# Varying a minibinder against a flavodoxin-like domain

The binder covers a patch of helices, loops and short stretches of strand on its target, a flavodoxin-like domain-containing protein. This surface mixes aromatic and aliphatic side chains with glycines and polar and charged residues. Every structure and outcome described here comes from computation, and none has been measured.

Target sequence: MKKVSTLIAYFSHSGNTRVVADKIHKIAGGEIFEIVPVNQYPHEYNAVVEQARKELDQDYRPALKTKAENIYSYDLVFIGYPNWWGTIPRPVAAFLPEYDLAGKTIAPFCTHEGSGLGRSVEEIKSICSKSTVMNGLAIRGGNVKNSQEEINTWLLEVGFKD

Starting binder, 85 residues: MSFENLKSPEDVMKALLEIAKIALESDDAEEVKKILIAFRRALKKKLPEIYSEGELKKFIEKLLTLDDIEELKRSFKAFFFGEPP

Backbone model:
């Protein structure tokens, strides 16, 4: 019986990423953790689109409301996010450097509406330069309900195919 | 704008993002569409398999049917940001 201590950390704005995180959790087990910024993004679409763009241009790192406990105990960290403007949202960019992830495996997954992973895995590798960053999973947000087979295939590649 | 460095899917996404940024600052749909036509031409020449696979061809062809700069902006936002919450 393989015992890999697993954390599933994610940021979700519209709920799509939460659906994928829950599906991963049902298969991989472990602990699930939502990354929550102190200040919520606006509800109005163009306002959140513009705020995300400005935050990215400035490399702004929002304050986070939630803090992961016992991060040192996990061997595998899934990191989930919507792809915003081609990469990770700034809450995820704020989360990752708060912890010592050296020696851990990081498995990125994203939701998107056409852009795929963009450069998000490259940014994660840059932030987590002492971690092993696996190939990422990209799930189209309109297809999250029907994503289980794609998730299962990816999990074999990441967690069960060393 | 030059598309000489299109060698990988990542290059394609970076180029398309640069076009999106230009579109978001423009009030001229025809100028944006001229850039898109040049991009499509370079894609067909250099990376025809990437152009014809998945949603990229459909997205580029849709953009080229739009005459309103505000529609072009909305389409780029949806592609790169996603649907409303």

Each design mutates the current lead, the best-ranked binder so far, and is compared with it. All mutations are in the binder.

## 1. Phe81Leu and Gly82Ile

In the binder's C-terminal loop, Phe81 rests against target Val48, Val49, Ala52 and Trp84, while the Gly82 backbone hydrogen-bonds to target Tyr45. What do Phe81Leu and Gly82Ile do together?

Prediction: The design ranks far lower, and no reliable binding pose emerges. Leucine may fill the hydrophobic patch less well, and isoleucine may restrict the loop, but their effects cannot be separated.

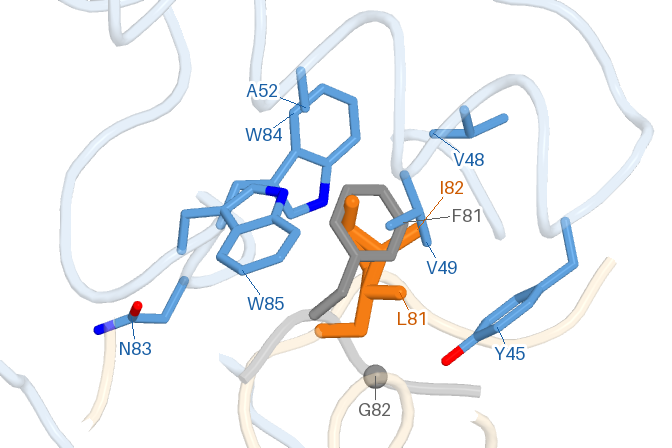
Phe81Leu and Gly82Ile near target Tyr45, Val48, Val49 and Trp84, with old side chains gray, new ones orange and target residues blue. These views use one predicted model apiece and draw its polar contacts as dashes; a bond that most other predictions lack is treated as absent in the text.

## 2. Gly82Trp

Binder Gly82 has no side chain and meets target Tyr45 through its backbone. How does Gly82Trp fare alone?

Prediction: Predicted affinity falls. Trp82 keeps the hydrogen bond and lies against target His13, Tyr45, Val48 and Glu113. The added contact probably fails to repay the loss of glycine's small size and backbone freedom.

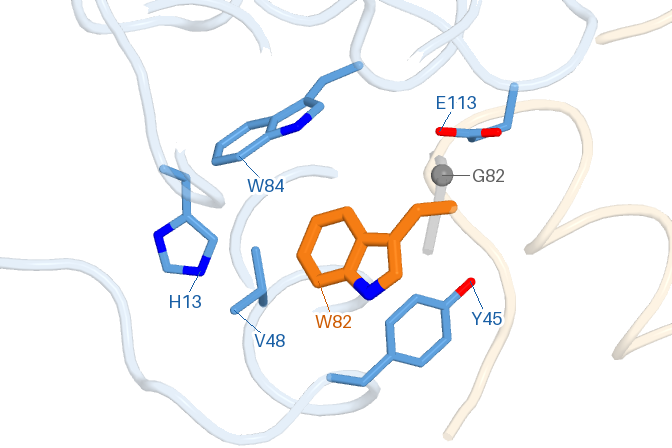
Gly82Trp with target His13, Tyr45, Val48, Trp84 and Glu113.

## 3. Leu17Arg and Phe81Gly

Leu17, in binder helix 1, touches target Trp85, and Phe81 covers the hydrophobic patch around target Val48 and Trp84. What follows from Leu17Arg with Phe81Gly?

Prediction: This pair ranks lower. The binder cannot be placed with confidence, so its new contacts are unknown. Removing the aromatic ring and putting a charge in place of leucine could each cost hydrophobic packing.

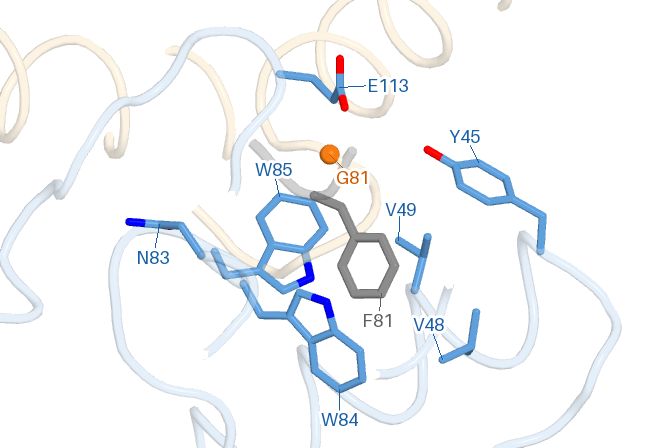
Phe81Gly, overlaid on the current lead's pose, near target Val48, Val49, Trp84 and Trp85.

## 4. Pro85Asn

The binder ends at Pro85, which leans on target Tyr45. What is the effect of Pro85Asn?

Prediction: The mutation is predicted to be neutral and is not kept. Asn85 makes no lasting contact with the target, which suggests that the terminal proline's packing contributes little.

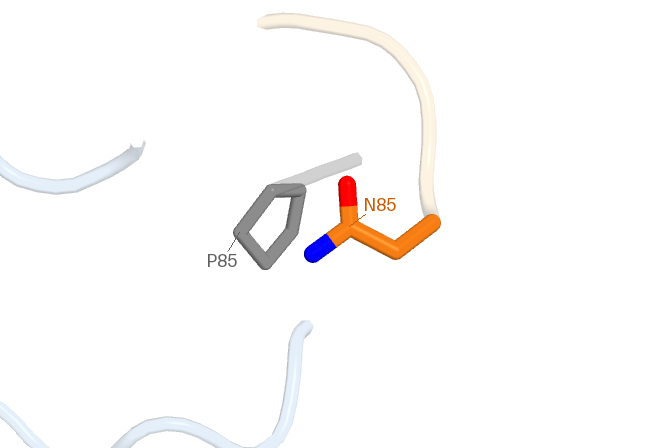
Pro85Asn, with the earlier binder overlaid on the new pose and no target residue near enough to draw.

## 5. Phe79Asn and Gly82Ile

Phe79, in binder helix 5, lies over target Gly114 and Ser115, and Gly82 bonds to target Tyr45. Where does a design with Phe79Asn and Gly82Ile rank?

Prediction: It ranks far lower, without a dependable pose. Asparagine lacks the broad face that phenylalanine lays on the target loop. However, design 1 also contains Gly82Ile and fares similarly, so the loss cannot be pinned on position 79.

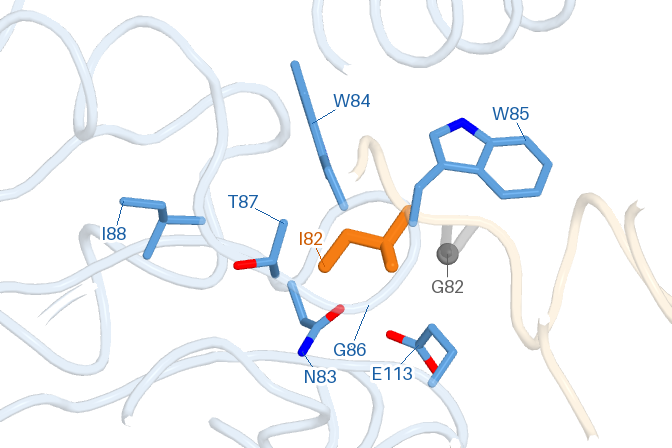
Gly82Ile, overlaid on the current lead's pose, near target Asn83, Trp84, Trp85 and Glu113.

## 6. Phe80Leu

Phe80, in binder helix 5, presses against target Trp85, and their backbones share a hydrogen bond. What happens with Phe80Leu?

Prediction: Predicted affinity rises sharply, and this design becomes the current lead. Leu80 preserves both the packing and the bond. Elsewhere, binder Met13 now reaches target Gly86 and Arg119, and binder Glu55 meets target Gly114. Binder Gly82 trades its bond to target Tyr45 for one to the backbone of target Asn83. Binder Lys77 loses its bond to target Asn46, and binder Pro84 leaves target Tyr45.

The smaller, still hydrophobic side chain probably lets the binder settle more favorably around the tryptophan.

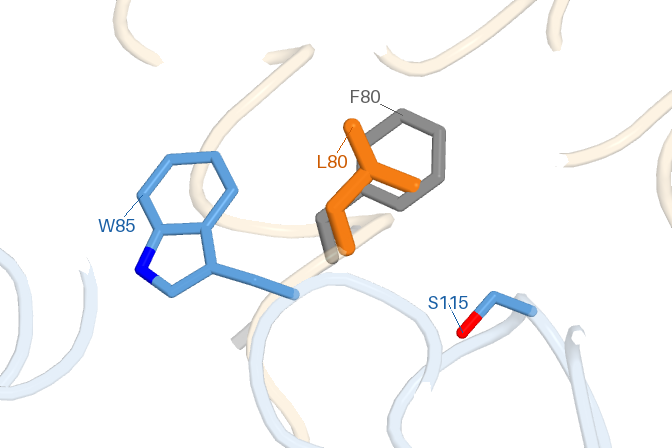
Phe80Leu with target Trp85 and Ser115.

## 7. Gly82Thr

In the current lead, binder Gly82 pairs backbone to backbone with target Asn83. What does Gly82Thr do in this setting?

Prediction: The modelled interface deteriorates markedly. Thr82 retains that pairing, adds hydrogen bonds to the backbones of target Asn83 and Thr111, and also touches target Pro82 and His112. However, binder Phe79 loses its backbone pairing with target Ser115, while binder Glu55 and Glu83 stop packing against target Arg140 and Pro82, respectively. Making room for a side chain here seems to disturb the surrounding fit.

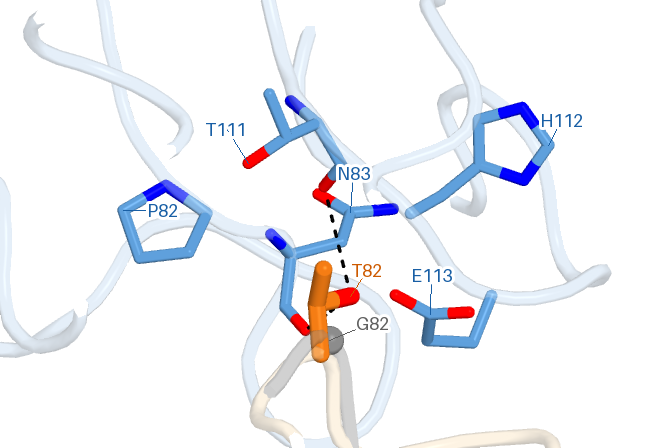
Gly82Thr among target Pro82, Asn83, Thr111 and His112.

## 8. Leu17Trp and Glu55Tyr

Binder Leu17 contacts target Trp85. Glu55, in a binder loop, touches target Gly114 and forms a salt bridge with target Arg140. How do Leu17Trp and Glu55Tyr perform?

Prediction: Predicted affinity is lower. Trp17 spreads across target Arg53, Leu56 and Trp85, while Tyr55 rests on target Arg140 without a salt bridge. Binder Lys21 and Lys77 gain polar links to target Asp57 and Asn46, respectively, and binder Met13 leaves target Gly86. Either the lost charge at 55 or the extra bulk at 17 could be responsible.

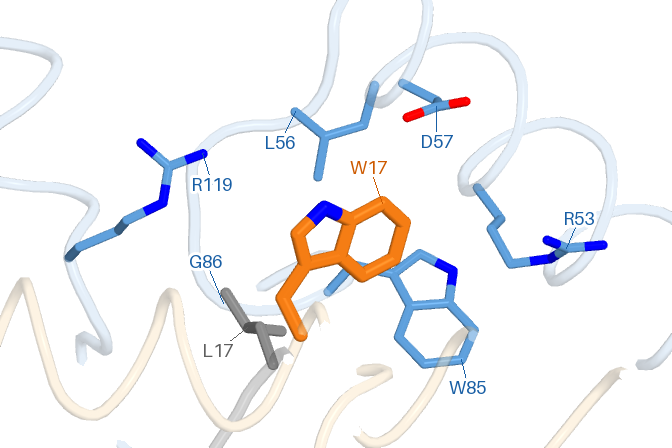
Leu17Trp with target Arg53, Leu56, Asp57 and Trp85.

## 9. Pro9Lys and Glu10Ser

In binder helix 1, Pro9 has no consistent target contact, and Glu10 sits against target Glu122, which is also negative. What comes of Pro9Lys with Glu10Ser?

Prediction: The pair is predicted to be beneficial and joins Phe80Leu in the current lead. Ser10 still touches target Glu122, while Lys9 only grazes target Gly118 and Glu122. Binder Lys21 gains a salt bridge to target Asp57, and binder Lys77 regains its bond to target Asn46. Against this, binder Lys14 nears the like charge of target Arg119, and binder Met13 and Glu55 lose some packing.

Relief of repulsion between the glutamates is a plausible cause, although neither mutation is tested alone.

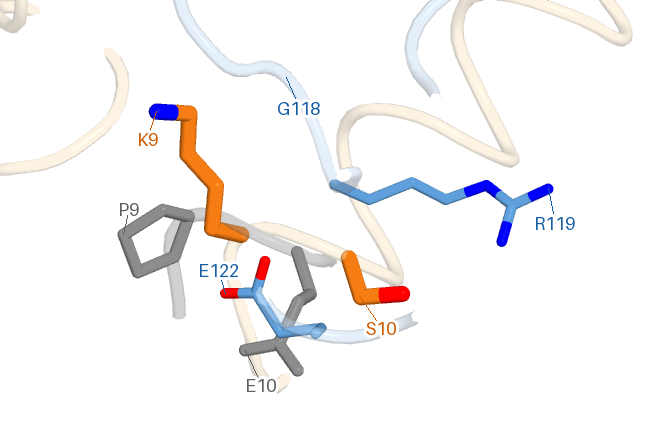
Pro9Lys and Glu10Ser with target Gly118, Arg119 and Glu122.

## 10. Leu24Tyr

Leu24, further along binder helix 1, is another neighbor of target Trp85. How does the interface respond to Leu24Tyr?

Prediction: Predicted affinity falls. Tyr24 still contacts the tryptophan, and binder Lys77 gains packing against target Tyr45, so the contacts do not explain the drop. A larger, more polar ring may simply fit less well than leucine.

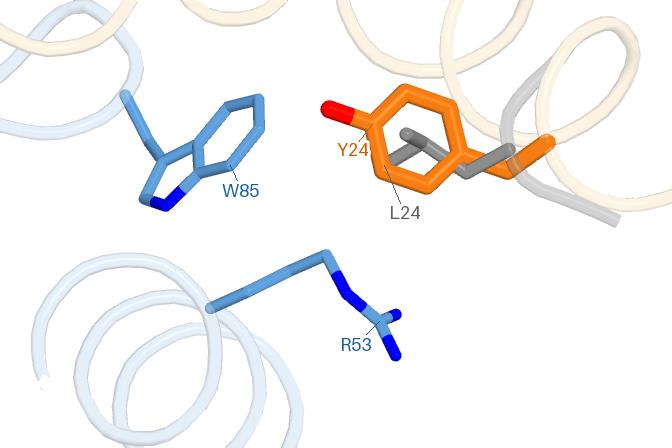
Leu24Tyr with target Arg53 and Trp85.

## 11. Pro84Asn

Pro84, near the binder's C terminus, now rests on target Ser14. What does Pro84Asn do?

Prediction: Predicted affinity is essentially unchanged, and the current lead stays. Asn84 brushes target Asn16, Tyr45 and Glu113. Binder Glu83 gains contact with target Tyr45 but loses its packing against target Pro82 and its bond to the backbone of target Ser14. The tail appears to tolerate some rearrangement.

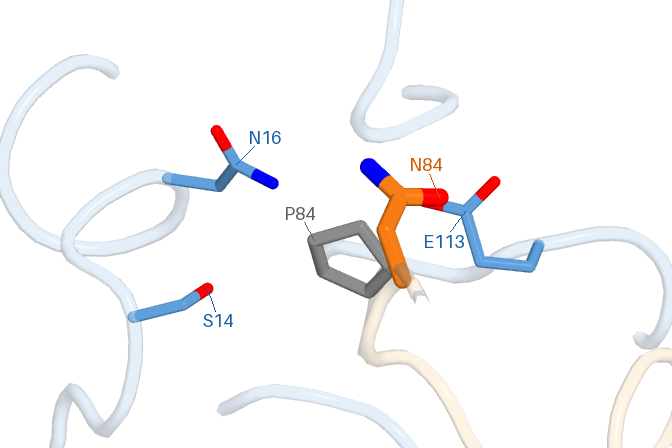
Pro84Asn with target Ser14, Asn16 and Glu113.

## 12. Leu17Glu and Glu83Gln

Binder Leu17 adjoins target Trp85. Glu83, in the binder's C-terminal loop, nestles against target His13, Pro82 and Trp84 and hydrogen-bonds to target Ser14 and Trp84. What results from Leu17Glu with Glu83Gln?

Prediction: The combination is predicted to be strongly deleterious. Glu17 stays on target Trp85 and adds a salt bridge to target Arg119, but Gln83 touches only target Glu113. Binder Gly82 and Pro84 leave target Asn83 and Ser14 for target Tyr45. The shifted loop may explain the loss, as may a charge placed against the tryptophan.

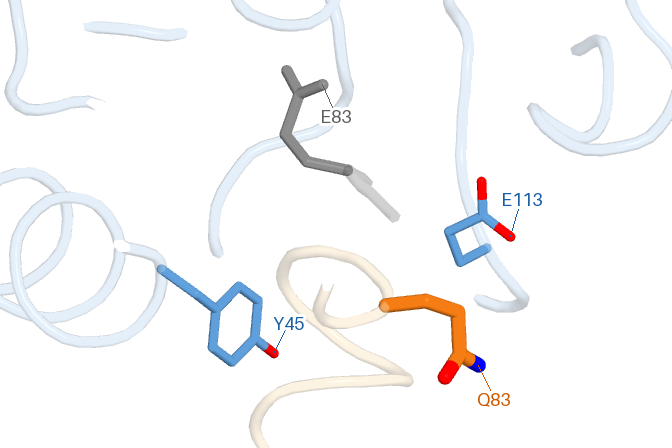
Glu83Gln, with the earlier binder overlaid on the new pose, near target Tyr45 and Glu113.

## 13. Lys77Leu and Phe81Arg

Lys77, in binder helix 5, hydrogen-bonds to target Tyr45 and Asn46 and touches target Val49. Binder Phe81 sits among target Val48, Val49, Ala52, Trp84 and Trp85. How do Lys77Leu and Phe81Arg fare?

Prediction: The design ranks far lower, and its placement on the target is uncertain. Arginine would bring a charge into a hydrophobic patch, and leucine's side chain cannot hydrogen-bond, so both may contribute.

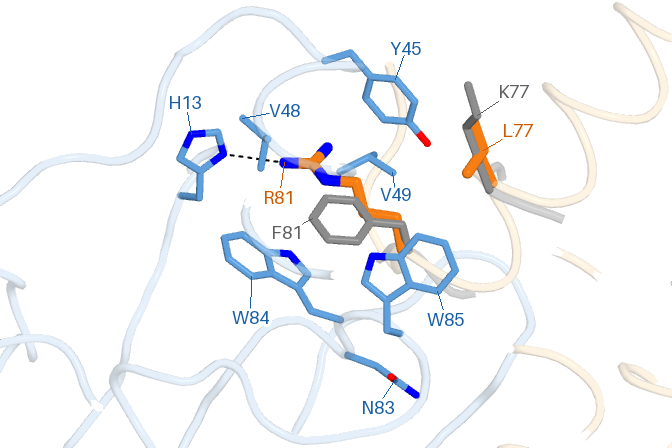
Lys77Leu and Phe81Arg with target Tyr45, Val48, Val49, Trp84 and Trp85.

## 14. Lys9Asn and Glu83Phe

Binder Lys9 lightly contacts target Gly118 and Glu122, while Glu83 bonds to target Ser14 and Trp84. What is the effect of Lys9Asn with Glu83Phe?

Prediction: Predicted affinity is much lower. Asn9 bonds to the backbone of target Gly118, but Phe83 only skims target Tyr45 and Glu113. Binder Gly82 switches from target Asn83 to Tyr45, binder Phe79 loses a bond to target Ser115, and binder Pro84 leaves target Ser14. Displacement of the loop is a likely cause, though each mutation's share is unknown.

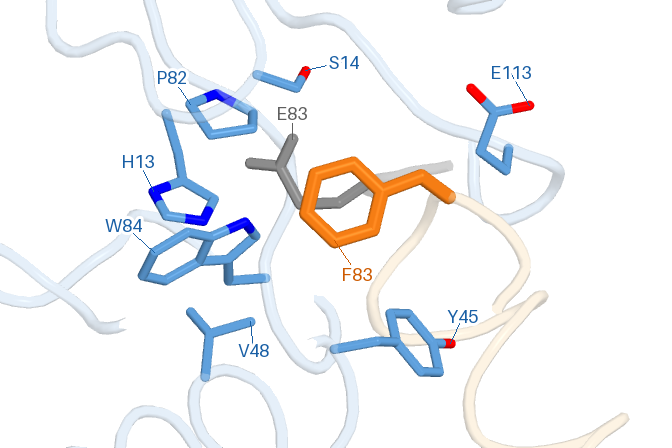
Glu83Phe with target His13, Ser14, Tyr45, Trp84 and Glu113.

## 15. Glu83Pro

Binder Glu83 hydrogen-bonds to target Trp84 and to both the backbone and side chain of target Ser14. What does Glu83Pro do by itself?

Prediction: The modelled interface deteriorates severely, leaving no trustworthy pose. Proline cannot reproduce the carboxylate's hydrogen bonds, and its ring probably forces an unsuitable shape on the loop.

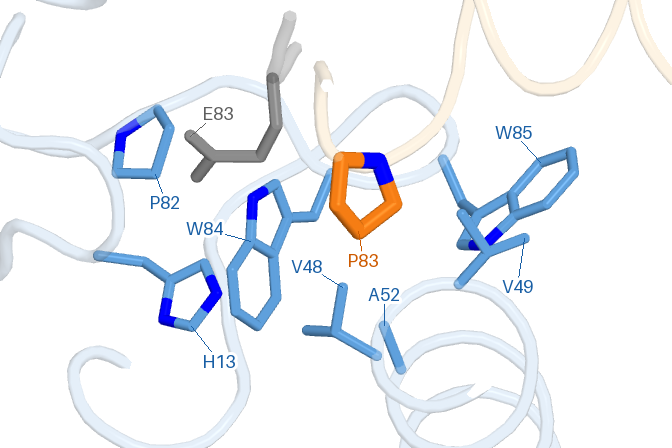
Glu83Pro with target His13, Val48, Pro82 and Trp84.

## 16. Met13Tyr and Glu83Phe

Met13, in binder helix 1, lies against target Gly118 and Arg119, and Glu83 engages target His13, Ser14, Pro82 and Trp84. Where do Met13Tyr and Glu83Phe place the design?

Prediction: It ranks about level with the current lead and is not adopted. Tyr13 keeps methionine's partners, while Phe83 fits against target His13, Ser14, Tyr45 and Val48. Binder Pro84 moves from target Ser14 to Glu113, binder Lys21 meets target Arg53, and binder Glu18 nears the like charge of target Asp57.

Unlike in design 14, the bonds to target Asn83 and Ser115 survive. Aromatic packing may therefore stand in for glutamate's hydrogen bonds when the loop stays seated, or Tyr13 may offset a loss.

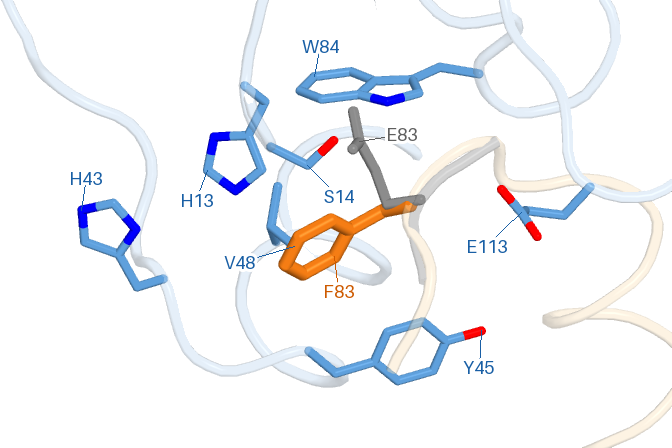
Glu83Phe with target His13, Ser14, Tyr45 and Val48.

## The best-ranked design

Design 9, carrying Pro9Lys, Glu10Ser and Phe80Leu, is the overall best. It ranks far higher than the start, and its interface is modelled with confidence.

Final sequence: MSFENLKSKSDVMKALLEIAKIALESDDAEEVKKILIAFRRALKKKLPEIYSEGELKKFIEKLLTLDDIEELKRSFKAFLFGEPP

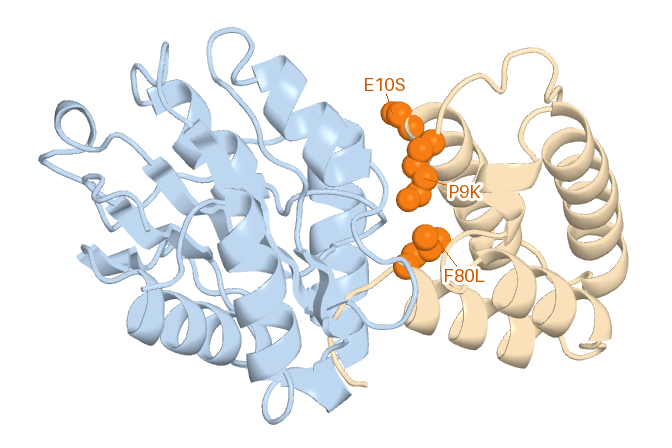
The whole final complex, with the target pale blue, the binder pale orange and the side chains changed by Pro9Lys, Glu10Ser and Phe80Leu as orange spheres.

## What this target wants from a binder

The predictions favor leucines at binder positions 17, 24 and 80 around target Trp85. Leucine outranks phenylalanine at 80 by a wide margin and also outranks tyrosine at 24. The evidence at 17 comes only from paired mutations.

In the C-terminal loop, they favor Phe81 on the target's hydrophobic patch, although it too is only replaced in pairs, and Gly82 against the backbone of target Asn83. Binder Glu83 supplies hydrogen bonds to target Ser14 and Trp84, with phenylalanine tolerated in only one setting. Binder positions 84 and 85 each accept asparagine.

Around this core, the favored design has Lys9 and a neutral Ser10 near target Glu122. It also keeps binder Glu55 paired with target Arg140, binder Lys77 with target Asn46 and binder Phe79 with target Ser115, though none of these contributions is isolated.

The predictions argue against adding a side chain at binder position 82, placing proline at 83 and, less certainly, putting charges at 17 or 81. Extra contacts alone do not ensure higher predicted affinity.